Researcher: The target is the LppO protein from Actinomycetes: MTNADNRRSQRSVVRAAAALGLAALAAGLPACSGKEDHRATATSSGPPLASTTVMIDGNRHTIIAAVDCTRSAAQPSASPPESGDLTTRISVHDDAASVSLAISDEQPPSVDGFAISLKLDDGRYQLPYPGTKSPTQVQATKVGKGYTVTGTGQATVPGQSGLRDVTFGIHVTCP

The starting design is a 79-residue minibinder: NKMTEEEKKEKLEKIAREFMKRFGLGDEFEDLSKEIKDASLKEQIKEYKEEAKEANVKNKEPLLMELEWAFEDIANLNQ

How does it sit?

Modeller: Every structure and outcome here is computed; none is measured. The binder lays helix 4 across the target's strands. Its Pro62 rests on target Thr167, Met65 on Met55, and Glu66 on Thr148 and Thr150. Binder Trp69 covers target Thr53, Thr148, Gly169, Ile170 and His171. Binder Asp73, Ile74 and Leu77 gather around target Val143, with Asp73 also hydrogen-bonding to His171. From helix 2, Glu35 forms a salt bridge with target Arg11.

Researcher: The first step is Glu28→Pro with Asp31→Lys, in binder helix 2. Glu28 has no lasting contact, and Asp31 grazes target Arg8. Any binding penalty?

Modeller: None is predicted, and no bonus either. The pose shifts, but neither new residue holds onto the target, which probably explains the indifference. The starting design remains the current lead.

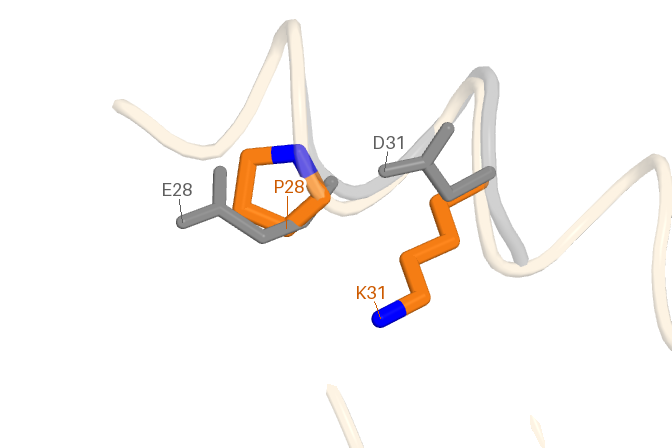
Glu28→Pro and Asp31→Lys, with old side chains gray and new ones orange; target residues, blue in other close-ups, are too distant to draw. Each close-up shows one of several predicted models, with close polar atoms joined by dashes; the text follows the consensus of the predictions, so the two can differ.

Researcher: Ala70, in binder helix 4, lightly touches target Val143 and Thr148. Would Ala70→Ser bind better or worse?

Modeller: Neither; predicted binding is about the same, so alanine stays. The binder adopts a different pose, with serine just brushing target Thr141 and Thr148. The added hydroxyl apparently finds no useful partner.

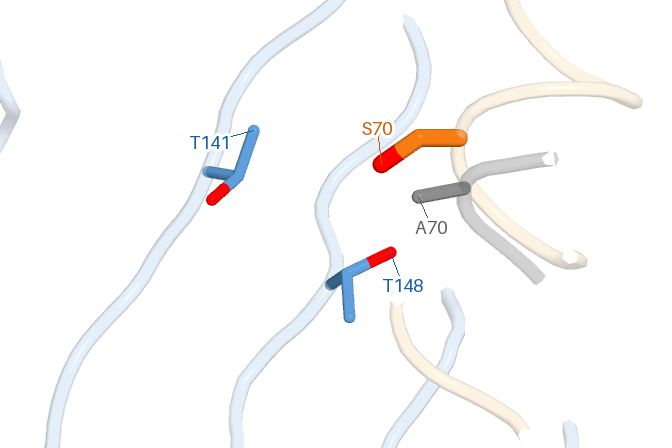
Ala70→Ser beside target Thr141 and Thr148.

Researcher: Take Leu32→Val in helix 2, with Glu72→Asp and Asp73→Leu in helix 4. Leu32 skims target Arg11, Glu72 skims His171, and Asp73 holds Val143 and His171. Is binding up, down or flat?

Modeller: Down, by prediction, and the swaps are dropped. No reliable pose emerges. Leucine cannot make aspartate's hydrogen bond to target His171, a plausible cost, but the three effects can't be separated.

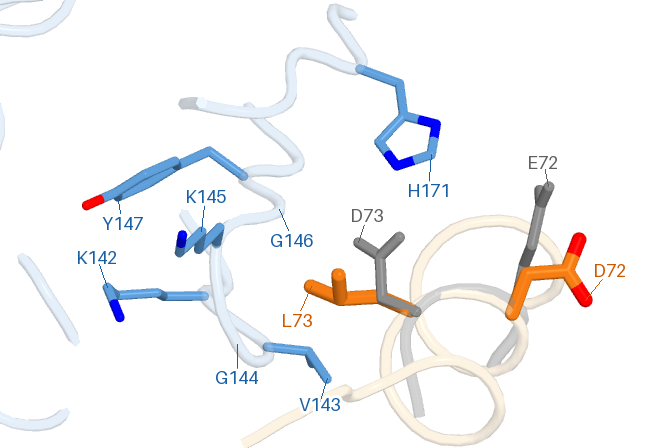
Asp73→Leu and Glu72→Asp, overlaid on the earlier pose near target Val143 and His171.

Researcher: In helix 4, Pro62 meets target Thr167, Met65 meets Met55, and Glu66 touches Thr148 and hydrogen-bonds to Thr150. Do Pro62→Ile, Met65→Tyr and Glu66→Tyr make the association less stable?

Modeller: Yes, far less stable in the model, so the current lead stands. The variant can't be placed with confidence. Two bulky tyrosines may crowd the strands, and replacing proline may alter the start of the helix.

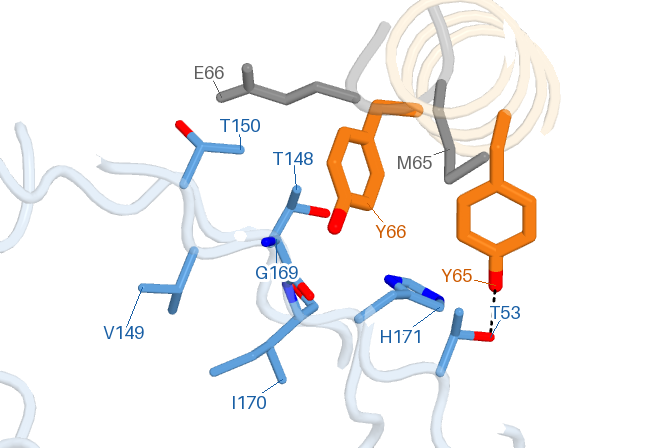
Glu66→Tyr and Met65→Tyr near target Thr53, Thr148, Thr150 and His171.

Researcher: Leu32→Glu changes the residue skimming target Arg11, and Glu66→Gln the one on target Thr148 and Thr150. Any penalty from the pair?

Modeller: None; it's a large predicted bonus, and this becomes the current lead. In a shifted pose, Gln66 contacts target Gln139, Ala140, Thr141, Thr148 and Thr150, hydrogen-bonding to Thr141 and the backbones of Gln139 and Thr148. Binder Glu61 reaches target Thr167, and the Pro62 backbone bonds to Thr150.

An amide can donate hydrogen bonds, which a carboxylate cannot. Since Glu32 makes no stable contact, Gln66 is the likelier contributor, though this step doesn't isolate it.

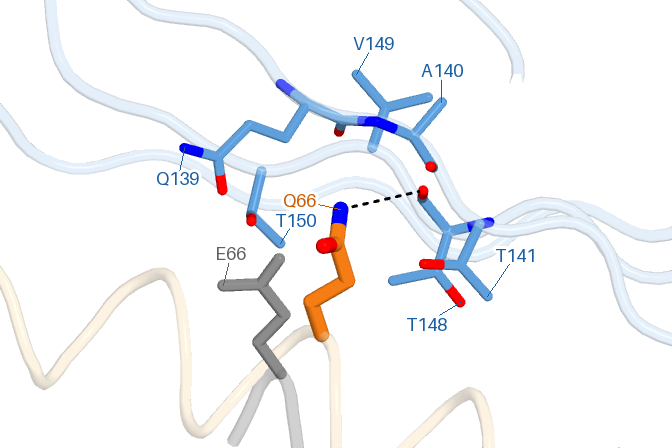
Glu66→Gln among target Gln139, Ala140, Thr141, Thr148 and Thr150.

Researcher: With that glutamine bonded to target Thr141 and the nearby backbone, would Gln66→His bind better or worse?

Modeller: Far better, the prediction says, and His66 is carried forward. The pose shifts again. Histidine keeps the same neighbours and gives up the backbone bonds, but hydrogen-bonds to both target Thr141 and Thr150. Binder Phe19 gains contact with target Gln139, and Met65 with Thr150. A compact polar ring probably bridges the two threonines better than a flexible chain does.

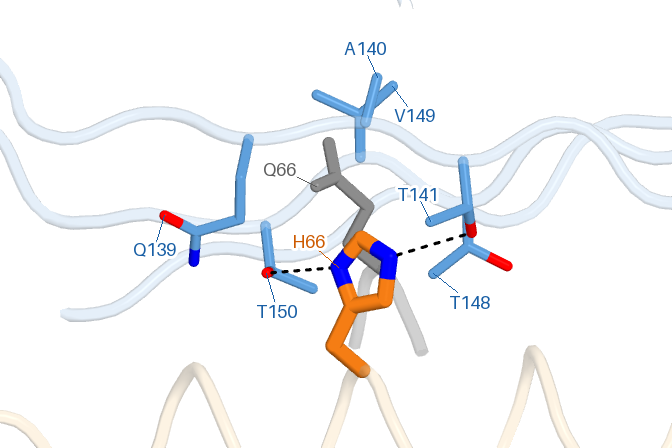
Gln66→His with target Gln139, Thr141, Thr148 and Thr150.

Researcher: Ile15, in binder helix 1, just reaches target Val143. Up, down or flat after Ile15→Lys?

Modeller: Sharply down in predicted binding, so the current lead is unchanged. Lysine lies against target Leu25, Gln107 and Pro108, bonding to the Gln107 backbone. The pose moves, bringing binder Leu12 and Ala16 onto target Leu22, and binder Phe19 onto target Leu20. These added contacts don't explain the loss.

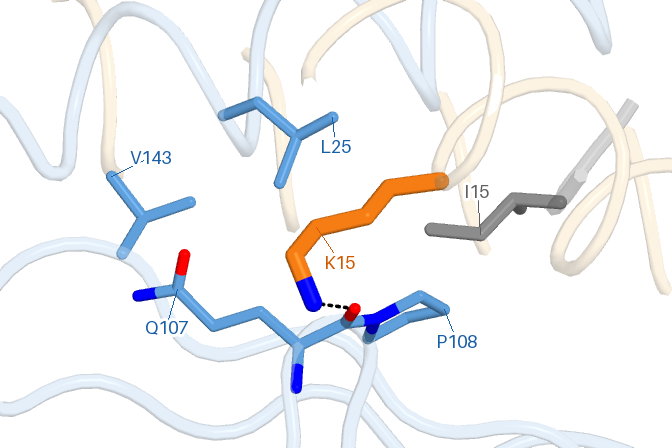
Ile15→Lys with target Leu25, Gln107, Pro108 and Val143.

Researcher: Glu54, in binder helix 3, grazes target Arg7 and Gln10. Binder Met65 rests on target Met55, Thr150 and Gly169, and Trp69 spans its patch between Thr53 and His171. Do Glu54→Gln, Met65→Asn and Trp69→Tyr destabilize the association?

Modeller: Yes, its computed stability falls steeply, and none is kept. There is no trustworthy pose to inspect. Smaller, more polar residues at 65 and 69 may cover the strands less well.

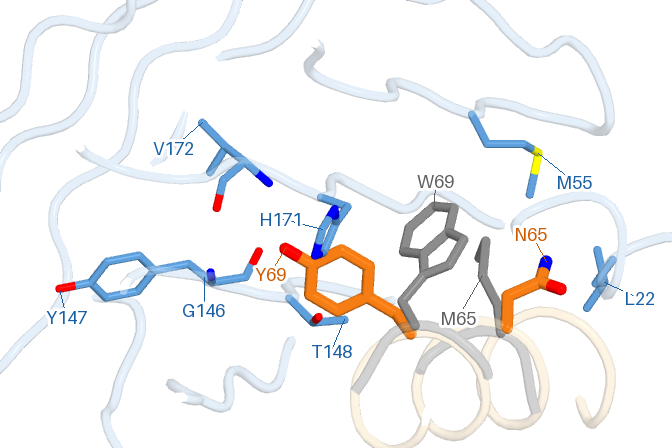
Trp69→Tyr and Met65→Asn, overlaid on the earlier pose near target Met55, Thr148 and His171.

Researcher: Now combine Ile15→Lys, Phe19→Ile and Glu32→Leu. Ile15 brushes target Val143, Phe19 in helix 1 lies on Gln139 and Thr141, and Glu32 now skims Arg11. Any penalty?

Modeller: None; the model gives a bonus, and all three enter the current lead. The pose shifts, and Lys15 lies along target Thr141 and Val143, hydrogen-bonding to the Lys142 backbone. Ile19 only grazes target Thr141, and Leu32 grazes Arg8. Binder Arg22 gains bonds to target Thr141 and the Ala140 backbone, while binder Phe23 meets Gln139. Met65 leaves target Met55, and His66 loses its packing against Thr141 but keeps the hydrogen bond.

Lys15 alone is predicted to hurt, so its companions matter. Perhaps the smaller residue at 19 lets helix 1 settle against the strand.

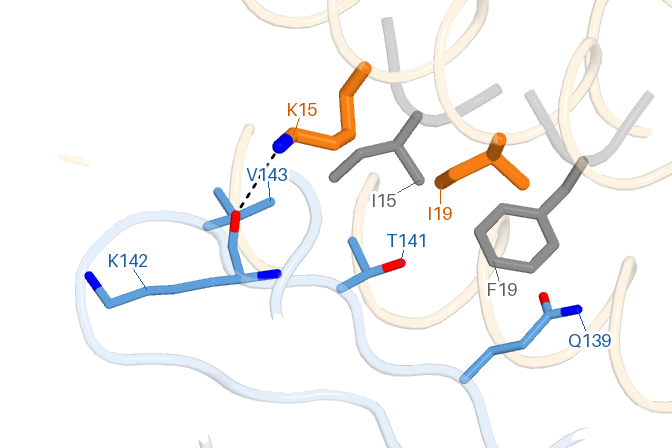
Ile15→Lys and Phe19→Ile beside target Gln139, Thr141, Lys142 and Val143.

Researcher: Lys15 holds that strand, Pro62 touches target Thr150 and Thr167, and Trp69's patch now includes target Met55. Would Lys15→Val, Pro62→Ser and Trp69→Ser bind better or worse?

Modeller: Worse, as modelled, so they are set aside. On the target, Val15 keeps only Val143, Ser62 only Thr150, and Ser69 only Thr148 and His171. In the shifted pose, binder Glu61 and Met65 find new contacts, while Asp73 stops packing against His171. The smaller side chains probably bury too little surface.

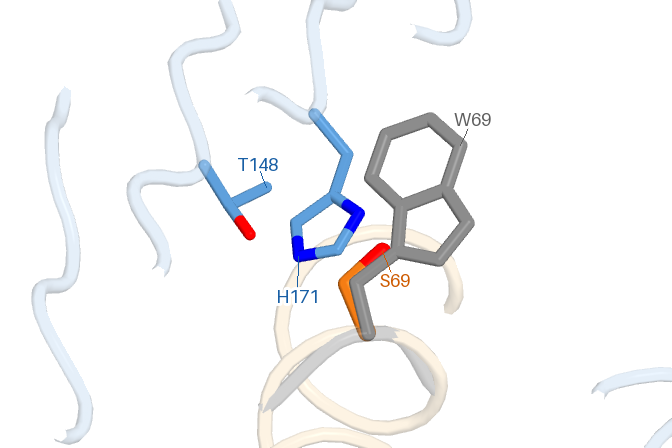
Trp69→Ser with target Thr148 and His171.

Researcher: Pro62 sits on target Thr150 and Thr167, and His66 bridges Thr141 and Thr150. Up, down or flat after Pro62→Glu with His66→Leu?

Modeller: Far down, by prediction, and neither is retained. The pose shifts, Glu62 merely skims target Gln139, Thr150 and Thr167, and Leu66 contacts only Thr150. Binder Met65 regains target Met55, but Arg22 loses its Thr141 bond and Phe23 leaves Gln139. Leucine's inability to bond with the threonines is a likely cause, though Glu62 may contribute.

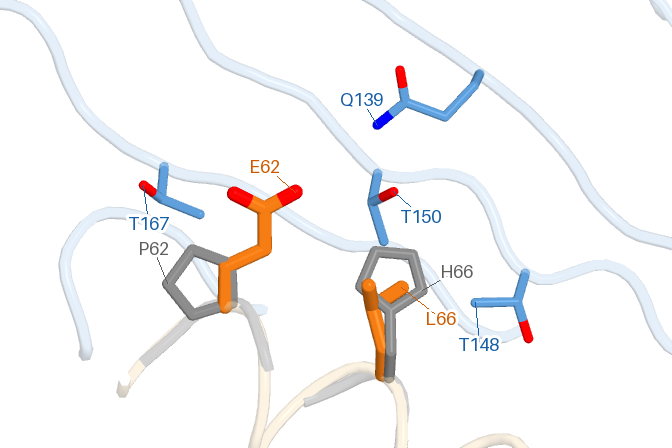
His66→Leu and Pro62→Glu near target Gln139, Thr148, Thr150 and Thr167.

Researcher: Glu47, in binder helix 3, has a glancing contact with target Arg8. Does Glu47→Asp make the association less stable?

Modeller: No, predicted stability is about the same, and Glu47 stays. The shorter aspartate has no persistent contact, which suggests the original one counts for little.

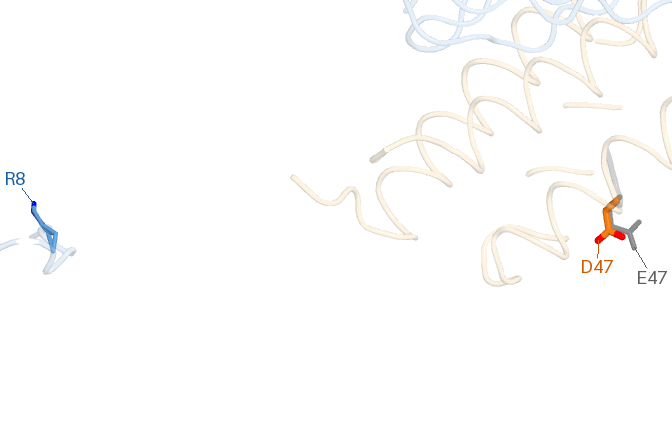
Glu47→Asp near target Arg8.

Researcher: Binder His66 bonds to target Thr141 and Thr150, and Trp69 covers the strands from target Met55 across to His171. Any penalty from His66→Gln with Trp69→Phe?

Modeller: Yes, a large predicted penalty, so both are discarded. The pose is too uncertain to read. Glutamine already ranks below histidine at 66, and phenylalanine's smaller ring may add to the loss, but its share is unknown.

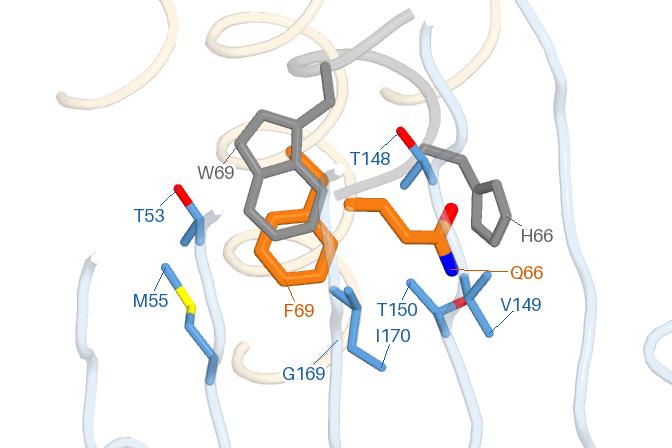
Trp69→Phe and His66→Gln near target Thr53, Met55, Thr148 and Thr150.

Researcher: Glu68 is in binder helix 4 but has no regular target partner. Would Glu68→Leu bind better or worse?

Modeller: Far worse, as computed, so Glu68 is kept. Leucine meets target Leu20 as the pose shifts, binder Leu32 meets target Arg15, and Met65 regains target Met55. An exposed hydrophobic side chain may encourage a poorer arrangement, but the contacts don't establish the cause.

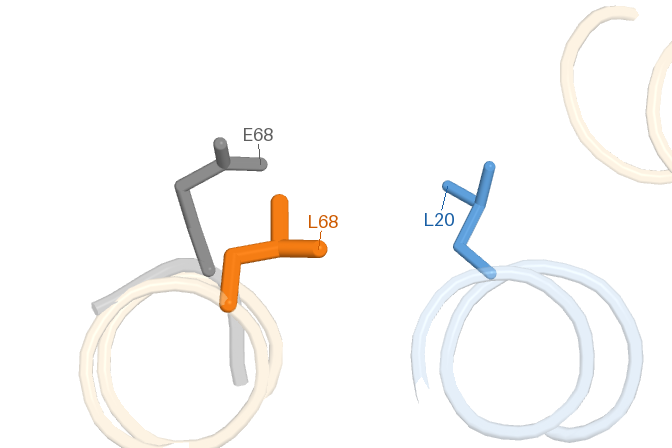
Glu68→Leu beside target Leu20.

Researcher: Arg22, in binder helix 1, rests on target Gln139 and bonds to Thr141 and the Ala140 backbone. Up, down or flat after Arg22→Pro?

Modeller: Flat, by prediction, and arginine stays. Proline only brushes target Gln139. In the shifted pose, binder Phe23, Pro62 and Trp69 lose target Gln139, Thr150 and Met55 respectively. However, binder Glu18 bonds to target Gln107 and touches Pro108, and Met65 regains Met55. Those gains may offset the losses.

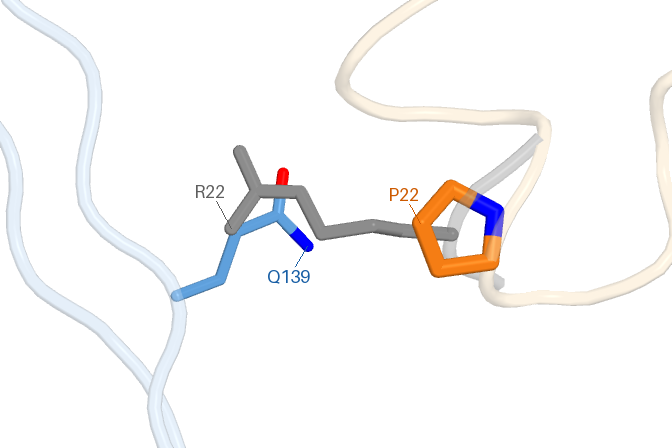
Arg22→Pro beside target Gln139.

Researcher: Which design ranks best overall?

Modeller: The one differing from the start by Ile15→Lys, Phe19→Ile and Glu66→His. It is predicted to bind far better than the start, with a confidently modelled interface: NKMTEEEKKEKLEKKAREIMKRFGLGDEFEDLSKEIKDASLKEQIKEYKEEAKEANVKNKEPLLMHLEWAFEDIANLNQ

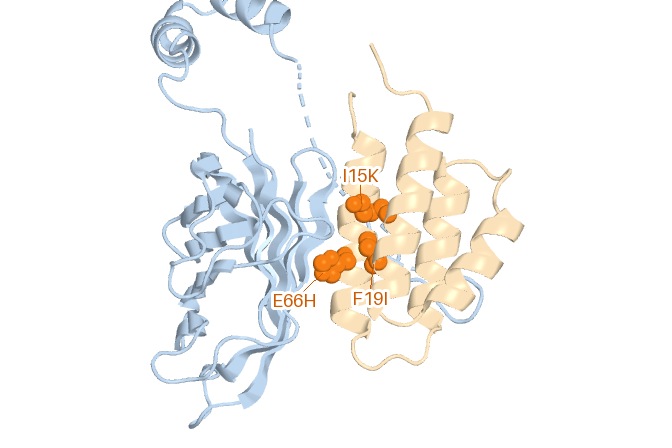
The final complex, with the target pale blue, the binder pale orange and side chains that differ from the start as orange spheres.

Researcher: What does this target want from a binder?

Modeller: The predictions favor a helix lying across its threonine-rich strands. The clearest preference is histidine at binder position 66, hydrogen-bonding to target Thr141 and Thr150. Around it they favor Trp69's broad ring, nonpolar Pro62 and Met65, and Asp73 bonding to target His171, though that evidence comes from grouped swaps. Binder Ile74 and Leu77 cover target Val143 but are untested. In helix 1, Lys15 is favored alongside Ile19 and Leu32, but not alone.

They disfavor combinations that shrink binder position 69, put leucine at 66 or tyrosines at 65 and 66, and they disfavor leucine at 68. Extra contacts alone don't guarantee better predicted binding.